# Substitutions at the interface between a nanobody and a cold shock protein

The target was a bacterial cold shock protein of the CspA family.

Target sequence: MATGKVKWFNTQKGYGFIVNDDDSKEIFVHFKDVEGGANAIRENDNVEFNIEEGRKGLQATNVKKA

Starting nanobody sequence: EVQLVESGGGLVQPGGSLRLSCAASGFTPGFHVDSWVRQAPGKGLEWIGRIWDDDYTDYNPSLKSLVTISRDNSKNTLYLQMNSLRAEDTATYYCARELISPDSPGGGLDIWGQGTTVTVSS

Structure prediction before any mutation:
Amino acid sequence: MATGKVKWFNTQKGYGFIVNDDDSKEIFVHFKDVEGGANAIRENDNVEFNIEEGRKGLQATNVKKA
Amino acid sequence: EVQLVESGGGLVQPGGSLRLSCAASGFTPGFHVDSWVRQAPGKGLEWIGRIWDDDYTDYNPSLKSLVTISRDNSKNTLYLQMNSLRAEDTATYYCARELISPDSPGGGLDIWGQGTTVTVSS
């Protein structure tokens, strides 16, 4: 389990990026992986999440507000 | 450079089915989202749905029961399956790709195909 801060989340498009606290990497997040859906997180929220390696890079799953 | 080419359009009778293809050439680094969009004669663009890099799909609610988007990564091709076609589904159908960047939260459809025309007529 990782922690980070939402860089931005576009609620209309349903995706955004989280900056990982551990290494400052920018991690893609899709609304389907956010507990509570697209309206549950916004820019500058602190979040907890898991990191999974996808075909195109790292993706956050099980994202929830900390 | 990525290019998108649609195919599979044509004439179909009301109630029929049709599968459109969108062949992508080239490589897109990073995440992207692919959409199907249509434009009926004399009307604006209507978004149909999209498919994400992990094959998750979401759809225009008014069209959700009529369409299915899928992808075959081995062929670098995405598909639009349309069922129960009606005269109002007559349109030019486009595939388009949105490039996802951590630095650009308000992106749009960046790459478009030329379109394939579907005519639904008895």

All structures and effects on binding were computed, so they are plausible estimates rather than measurements.

## The target's aromatic strands and flanking lysines

W52->F + D54->S, both in CDR2, likely made the binder neither tighter nor looser than the starting sequence. Binder W52 had rested against target Y15, F28 and H30 and hydrogen-bonded to H30, whereas phenylalanine kept only the packing with Y15 and H30. Serine gave up the salt bridge from binder D54 to target K32. These losses carried no apparent net cost. The starting sequence remained the parent, meaning the best design so far and the basis for the next.

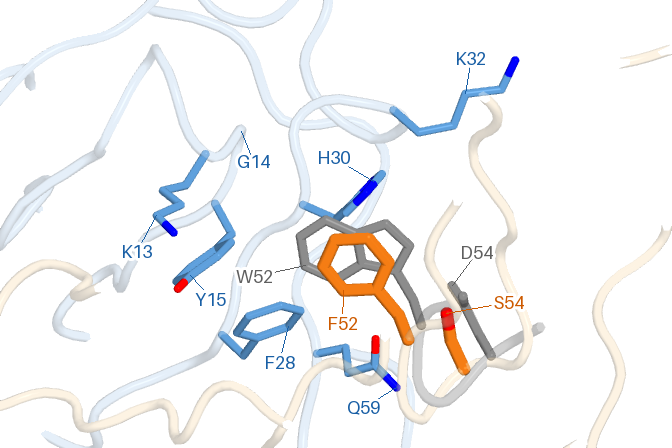
W52->F + D54->S near target Y15, F28, H30 and K32, with old side chains gray, new ones orange and target residues blue. Dashes in these pictures mark polar contacts in a single prediction; the discussion ignores those that don't recur across predictions.

T28->E + R50->Y seemed unfavorable to predicted binding and was dropped. In the parent, the T28 backbone hydrogen-bonded to target K56, and R50 to the backbone of target K13. The variant could not be placed reliably on the target. Tyrosine may have been a poor substitute for arginine's long, flexible donor, but neither substitution was tested alone.

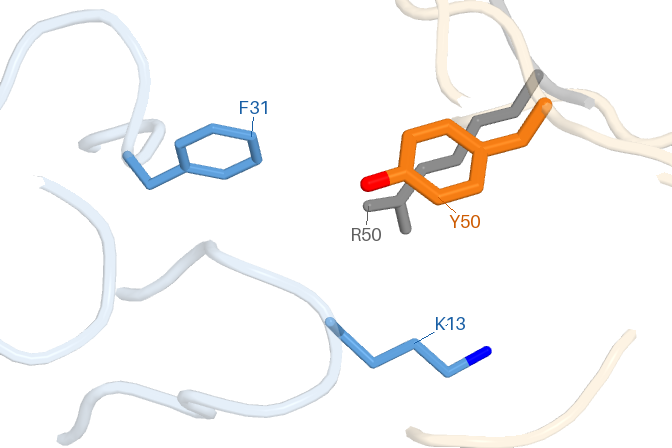
R50->Y beside target K13 and F31.

According to the prediction, T28->Q + F31->A + P102->W + S104->W bound far worse than the parent. Binder F31 had lain against target F28, K56 and G57. P102 had packed against target F17 and E26, with backbone hydrogen bonds to K7 and W8, while S104 only grazed W8. No dependable binding geometry emerged, so the loss of an aromatic ring and crowding in CDR3 were only candidate explanations.

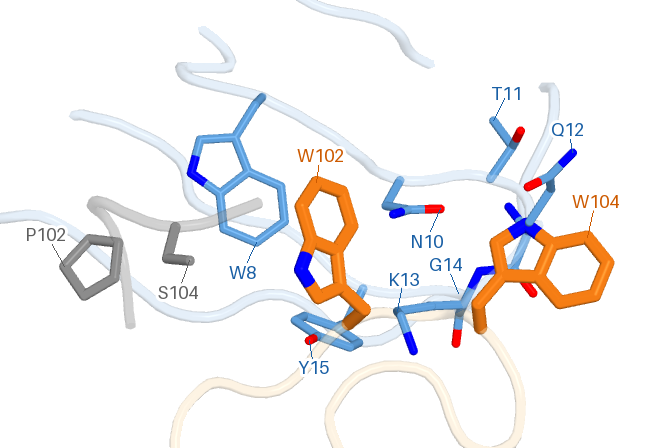
P102->W + S104->W laid onto the parent's pose, near target W8, N10, K13 and Y15.

With Y56->G + I100->M in place, the modelled binder appeared to underperform the parent. Y56 had covered target H30, F31 and K32, and I100 had sat among target Y15, F17 and F28. The new complex was uncertain, but removing a ring and exchanging a branched side chain for a flexible one could both have weakened packing.

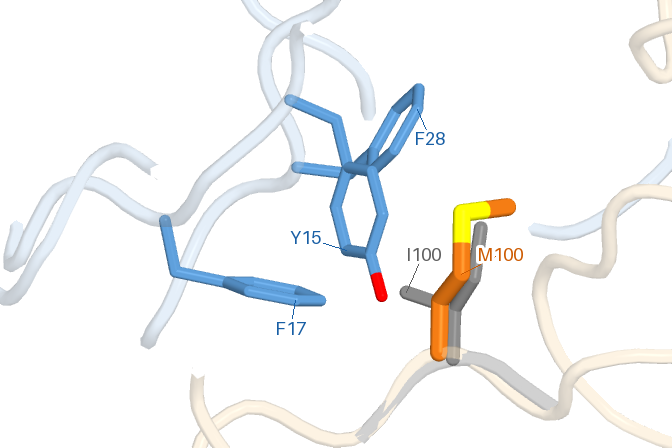
I100->M among target Y15, F17 and F28.

H32->D + G107->W likely left predicted binding neither tighter nor looser, and the parent was kept. Aspartate turned a hydrogen bond with target K56 into a salt bridge, and binder N73 gained packing against target R55. Tryptophan lost the backbone hydrogen bond that G107 had made to target K13. The gains and the loss may have cancelled.

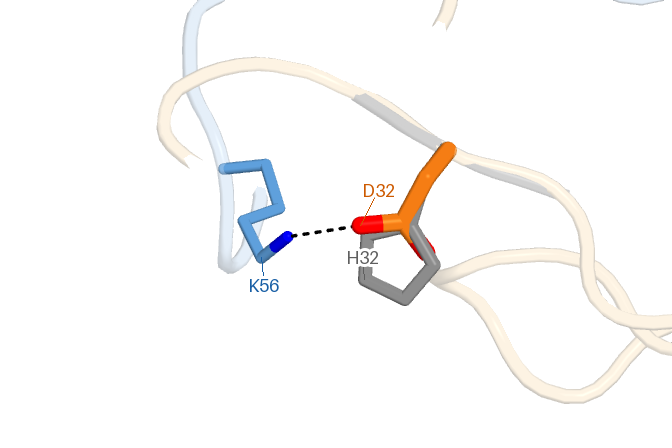
H32->D beside target K56.

Placed in the parent, D53->W + P102->F seemed unfavorable to computed binding. D53 had packed against target K56 and made a backbone hydrogen bond to R55, and the variant had no trustworthy placement. Possibly this basic loop suited an acid better than a bulky ring, or phenylalanine fitted poorly where proline had met target F17 and E26.

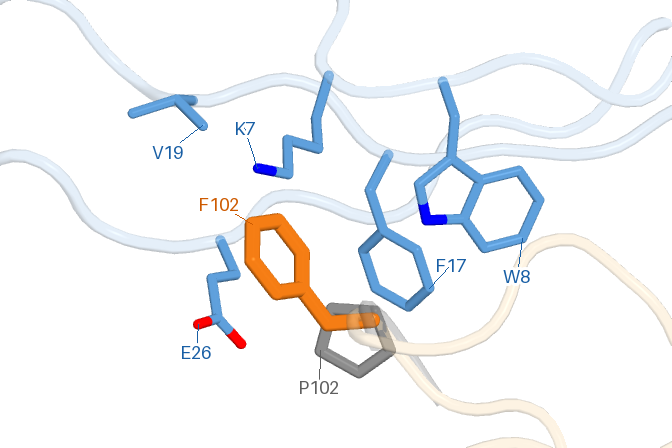
P102->F near target K7, W8, F17 and E26.

The W52->F + L109->N design was predicted to bind better and became the parent. F52 lost the hydrogen bond to target H30 but this time packed against Y15, F28 and H30. Position 109 made no lasting target contact before or after. Binder D53 also lost its backbone bond to target R55, and E98 its packing against target Y15, so the contacts did not explain the gain. Because W52->F had been neutral alongside D54->S, the accompanying substitution presumably mattered.

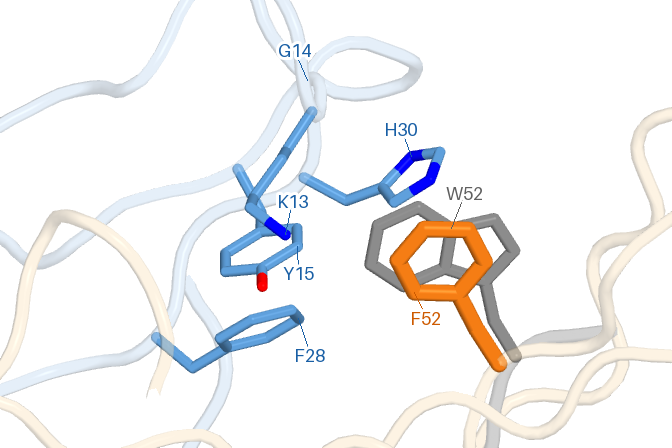
W52->F against target Y15, F28 and H30.

## The target's K56 loop and W8 edge

With P29->S + H32->Y + S101->T + G106->N, the binder appeared in the prediction to outbind the parent, and all four were carried forward. Y32 packed against target K56 where histidine had hydrogen-bonded, and S29 lost a glancing contact with that lysine. T101 still only brushed target W8 and F17, and N106 brushed N10 as well as K13. Hydrogen bonds from binder G30 to target K56 and from D54 to target Q59 disappeared. A ring against the lysine's aliphatic stem may have helped, although its effect was not isolated.

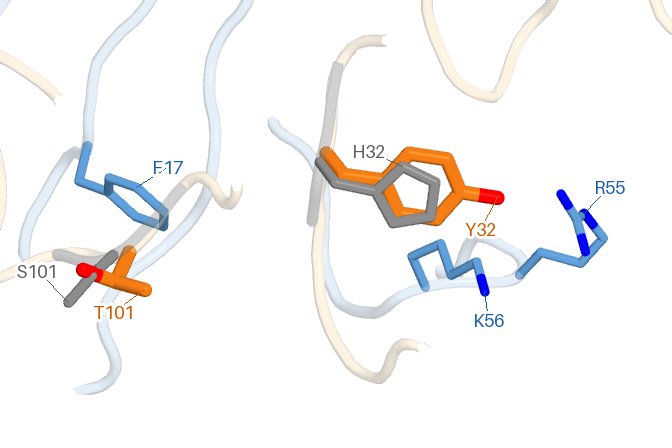
H32->Y + S101->T with target F17, R55 and K56.

D54->S + P105->I was expected to make a looser binder than this new parent. I105 preserved proline's packing against target W8 and its backbone hydrogen bond to N10, but S54 lost the salt bridge to target K32. Binder T28 also lost its bond to target K56, and E98 its packing against K13. Losing the acid's charge or proline's rigidity may have contributed, although D54->S had been tolerated alongside W52->F.

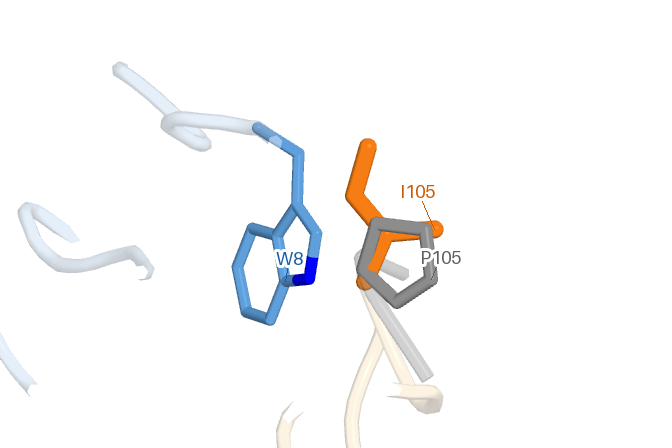
P105->I against target W8.

Y32->D + P102->D seemed unfavorable to modelled binding. The aspartates formed salt bridges with target K56 and K7, respectively, and D102 kept proline's backbone bonds and packing. However, D102 lay close to the like-charged target E26, while binder D103 lost both its own bridge to K7 and its proximity to E26. One acid had apparently just replaced another, at the price of the proline ring, while position 32 gave up its packing.

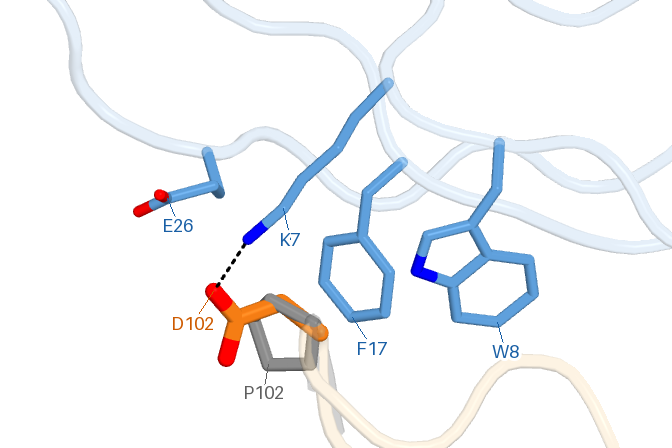
P102->D among target K7, W8, F17 and E26.

According to the prediction, S104->Y + N106->Y bound worse than the parent. Y104 only skimmed target W8, as serine had, and Y106 kept a faint contact with target N10 while losing that with K13. The rings added bulk without real packing, though these small differences did not clearly explain the decline.

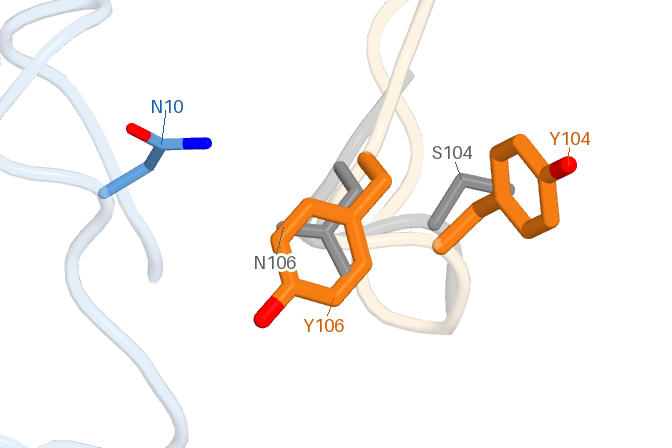
S104->Y + N106->Y near target N10.

## The binder's CDR2 and CDR3 surfaces

With V33->A + F52->V in place, the modelled binder appeared to outbind the parent and replaced it. V52 retained packing against target Y15 and H30, and A33, like valine, only grazed Y15. Binder F31 gained packing against target Q59, R50 against K13, and D53 against F28, while T28, Y32 and D53 each lost a contact with target K56. The smaller side chains may have let their neighbours settle closer to the aromatic strands.

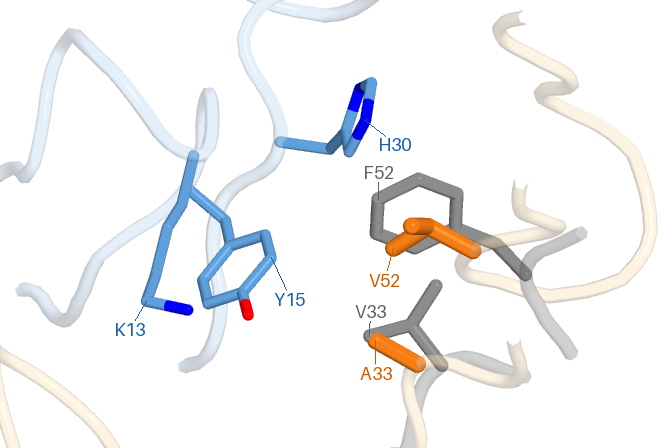
V33->A + F52->V near target K13, Y15 and H30.

L99->E + D110->V was predicted to make a tighter binder, and both substitutions entered the parent. Neither CDR3 position had a persistent target contact before or after, and binder E98 lost a hydrogen bond to target Y15. The contacts offered no explanation, though an effect on loop conformation was possible.

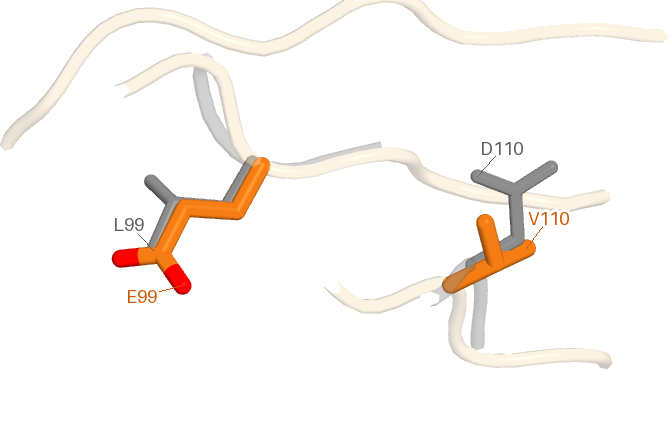
L99->E + D110->V, with no target residue close enough to be drawn.

D54->K + D103->S seemed strongly unfavorable to predicted binding. In this parent, D54 formed salt bridges with target R55 and K56, and D103 with target K7. K54 instead paired with target D33 and E52 and packed against Q59, while S103 merely brushed target W8. Binder Y56 also lost its packing against target F31. The new ion pairs apparently came with a shifted pose and did not compensate for the old ones.

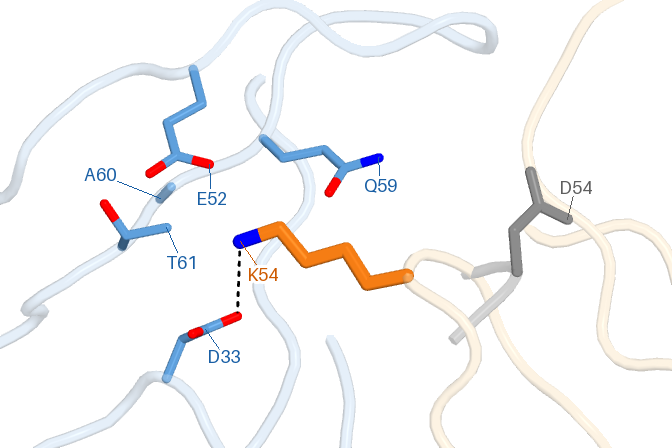
D54->K near target D33, E52 and Q59, with the parent laid onto the new pose.

The N106->Y + N109->I design was computed to bind worse than the parent. Position 106 still touched target N10 and K13 only lightly, position 109 made no lasting contact, and binder D54 gained packing against target K56. These contacts left the loss unexplained, although both designs containing Y106 had fared poorly.

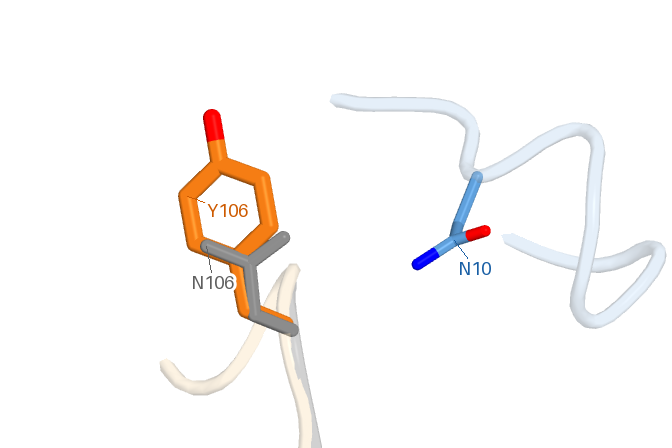
N106->Y beside target N10.

With T101->S + P102->V + P105->Y + N106->R, the binder appeared in the prediction to fall far short of the parent. V102 and Y105 still packed against the target but lost the prolines' backbone hydrogen bonds to target K7 and N10, respectively. Binder D103 lost its salt bridge to K7, while positions 101 and 106 remained marginal. The prolines plausibly held CDR3 in a shape that presented its backbone to the target strand.

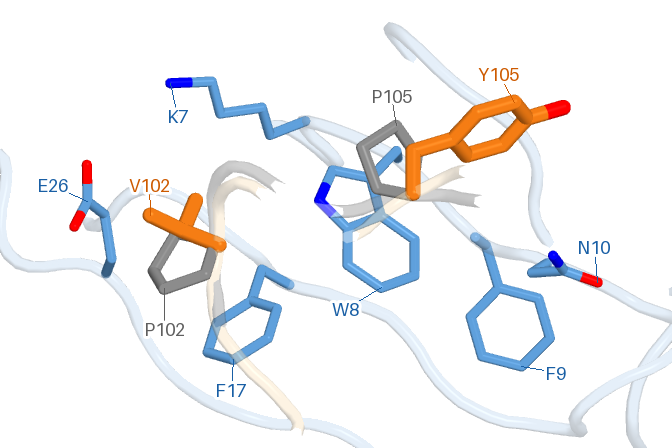
P102->V + P105->Y along target K7, W8, N10, F17 and E26.

V52->F + N109->I was expected to make a looser binder than the parent. Phenylalanine met target Y15 and H30 just as valine did. The earlier contacts of binder T28, Y32 and D53 with target K56 returned, but D53 lost its packing against target F28 and its salt bridge and backbone bond to K56. This suggested that a small residue at 52 helped position D53, although I109, present in another weaker design, could also have been responsible.

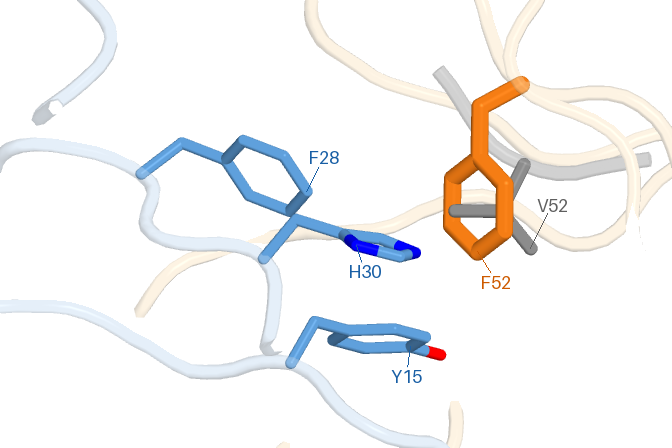
V52->F beside target Y15, F28 and H30.

A33->I + D54->Q seemed highly unfavorable to computed binding when placed in the parent. I33 packed against target Y15, and binder V52 lost that contact. Q54 gave up the salt bridges to target R55 and K56, while D53 lost its packing against target F28 and its backbone bond to K56. Crowding near Y15 and the loss of charge were both plausible causes.

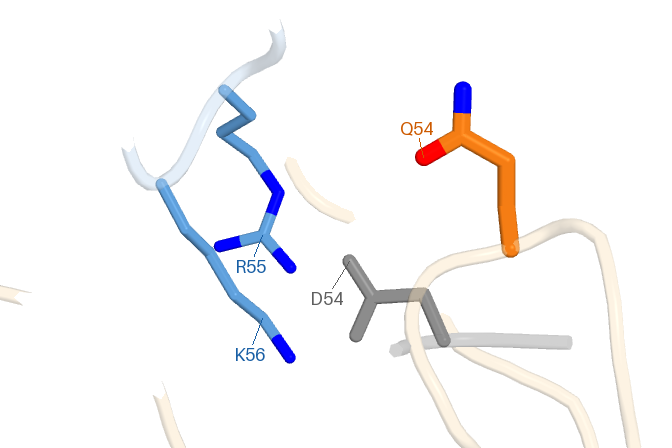
D54->Q beside target R55 and K56.

## The interface as a whole

The best design, predicted to bind far better than the start and with a confidently modelled interface, carried P29->S + H32->Y + V33->A + W52->V + L99->E + S101->T + G106->N + L109->N + D110->V.

Final sequence: EVQLVESGGGLVQPGGSLRLSCAASGFTSGFYADSWVRQAPGKGLEWIGRIVDDDYTDYNPSLKSLVTISRDNSKNTLYLQMNSLRAEDTATYYCAREEITPDSPNGGNVIWGQGTTVTVSS

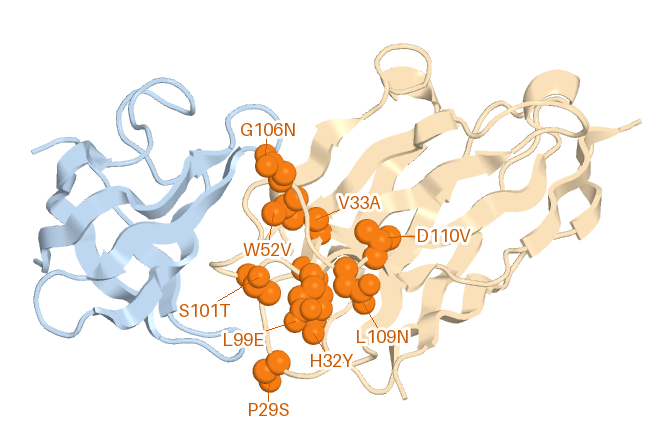
The final complex, with the target pale blue, the binder pale orange and side chains that differ from the start as orange spheres.

The predictions favored a binder that covered the target's aromatic surface with nonpolar side chains. Binder I100 lay on target Y15, F17 and F28, binder F31 on F28 and the K56 to Q59 segment, and binder Y56 on target H30 and F31. Near target Y15, the compact pair A33 and V52 was preferred. In CDR3, P102 and P105 combined packing with backbone hydrogen bonds to target K7, W8 and N10.

Around this core, the predictions favored acids facing the target's basic residues: D53 with K32 and K56, D54 with R55 and K56, E98 with K13, and D103 with K7. Binder R50 and N73 added hydrogen bonds to target K13 and R55, respectively. E99, N109 and V110 accompanied predicted gains without steady target contacts.

Because substitutions always came in groups, preferences at single positions remained inferences. With that limit, the predictions argued against replacing P102 or P105, removing the negative charge at 54, enlarging positions 33 and 52, placing isoleucine at 109, or adding aromatic bulk at 104 and 106.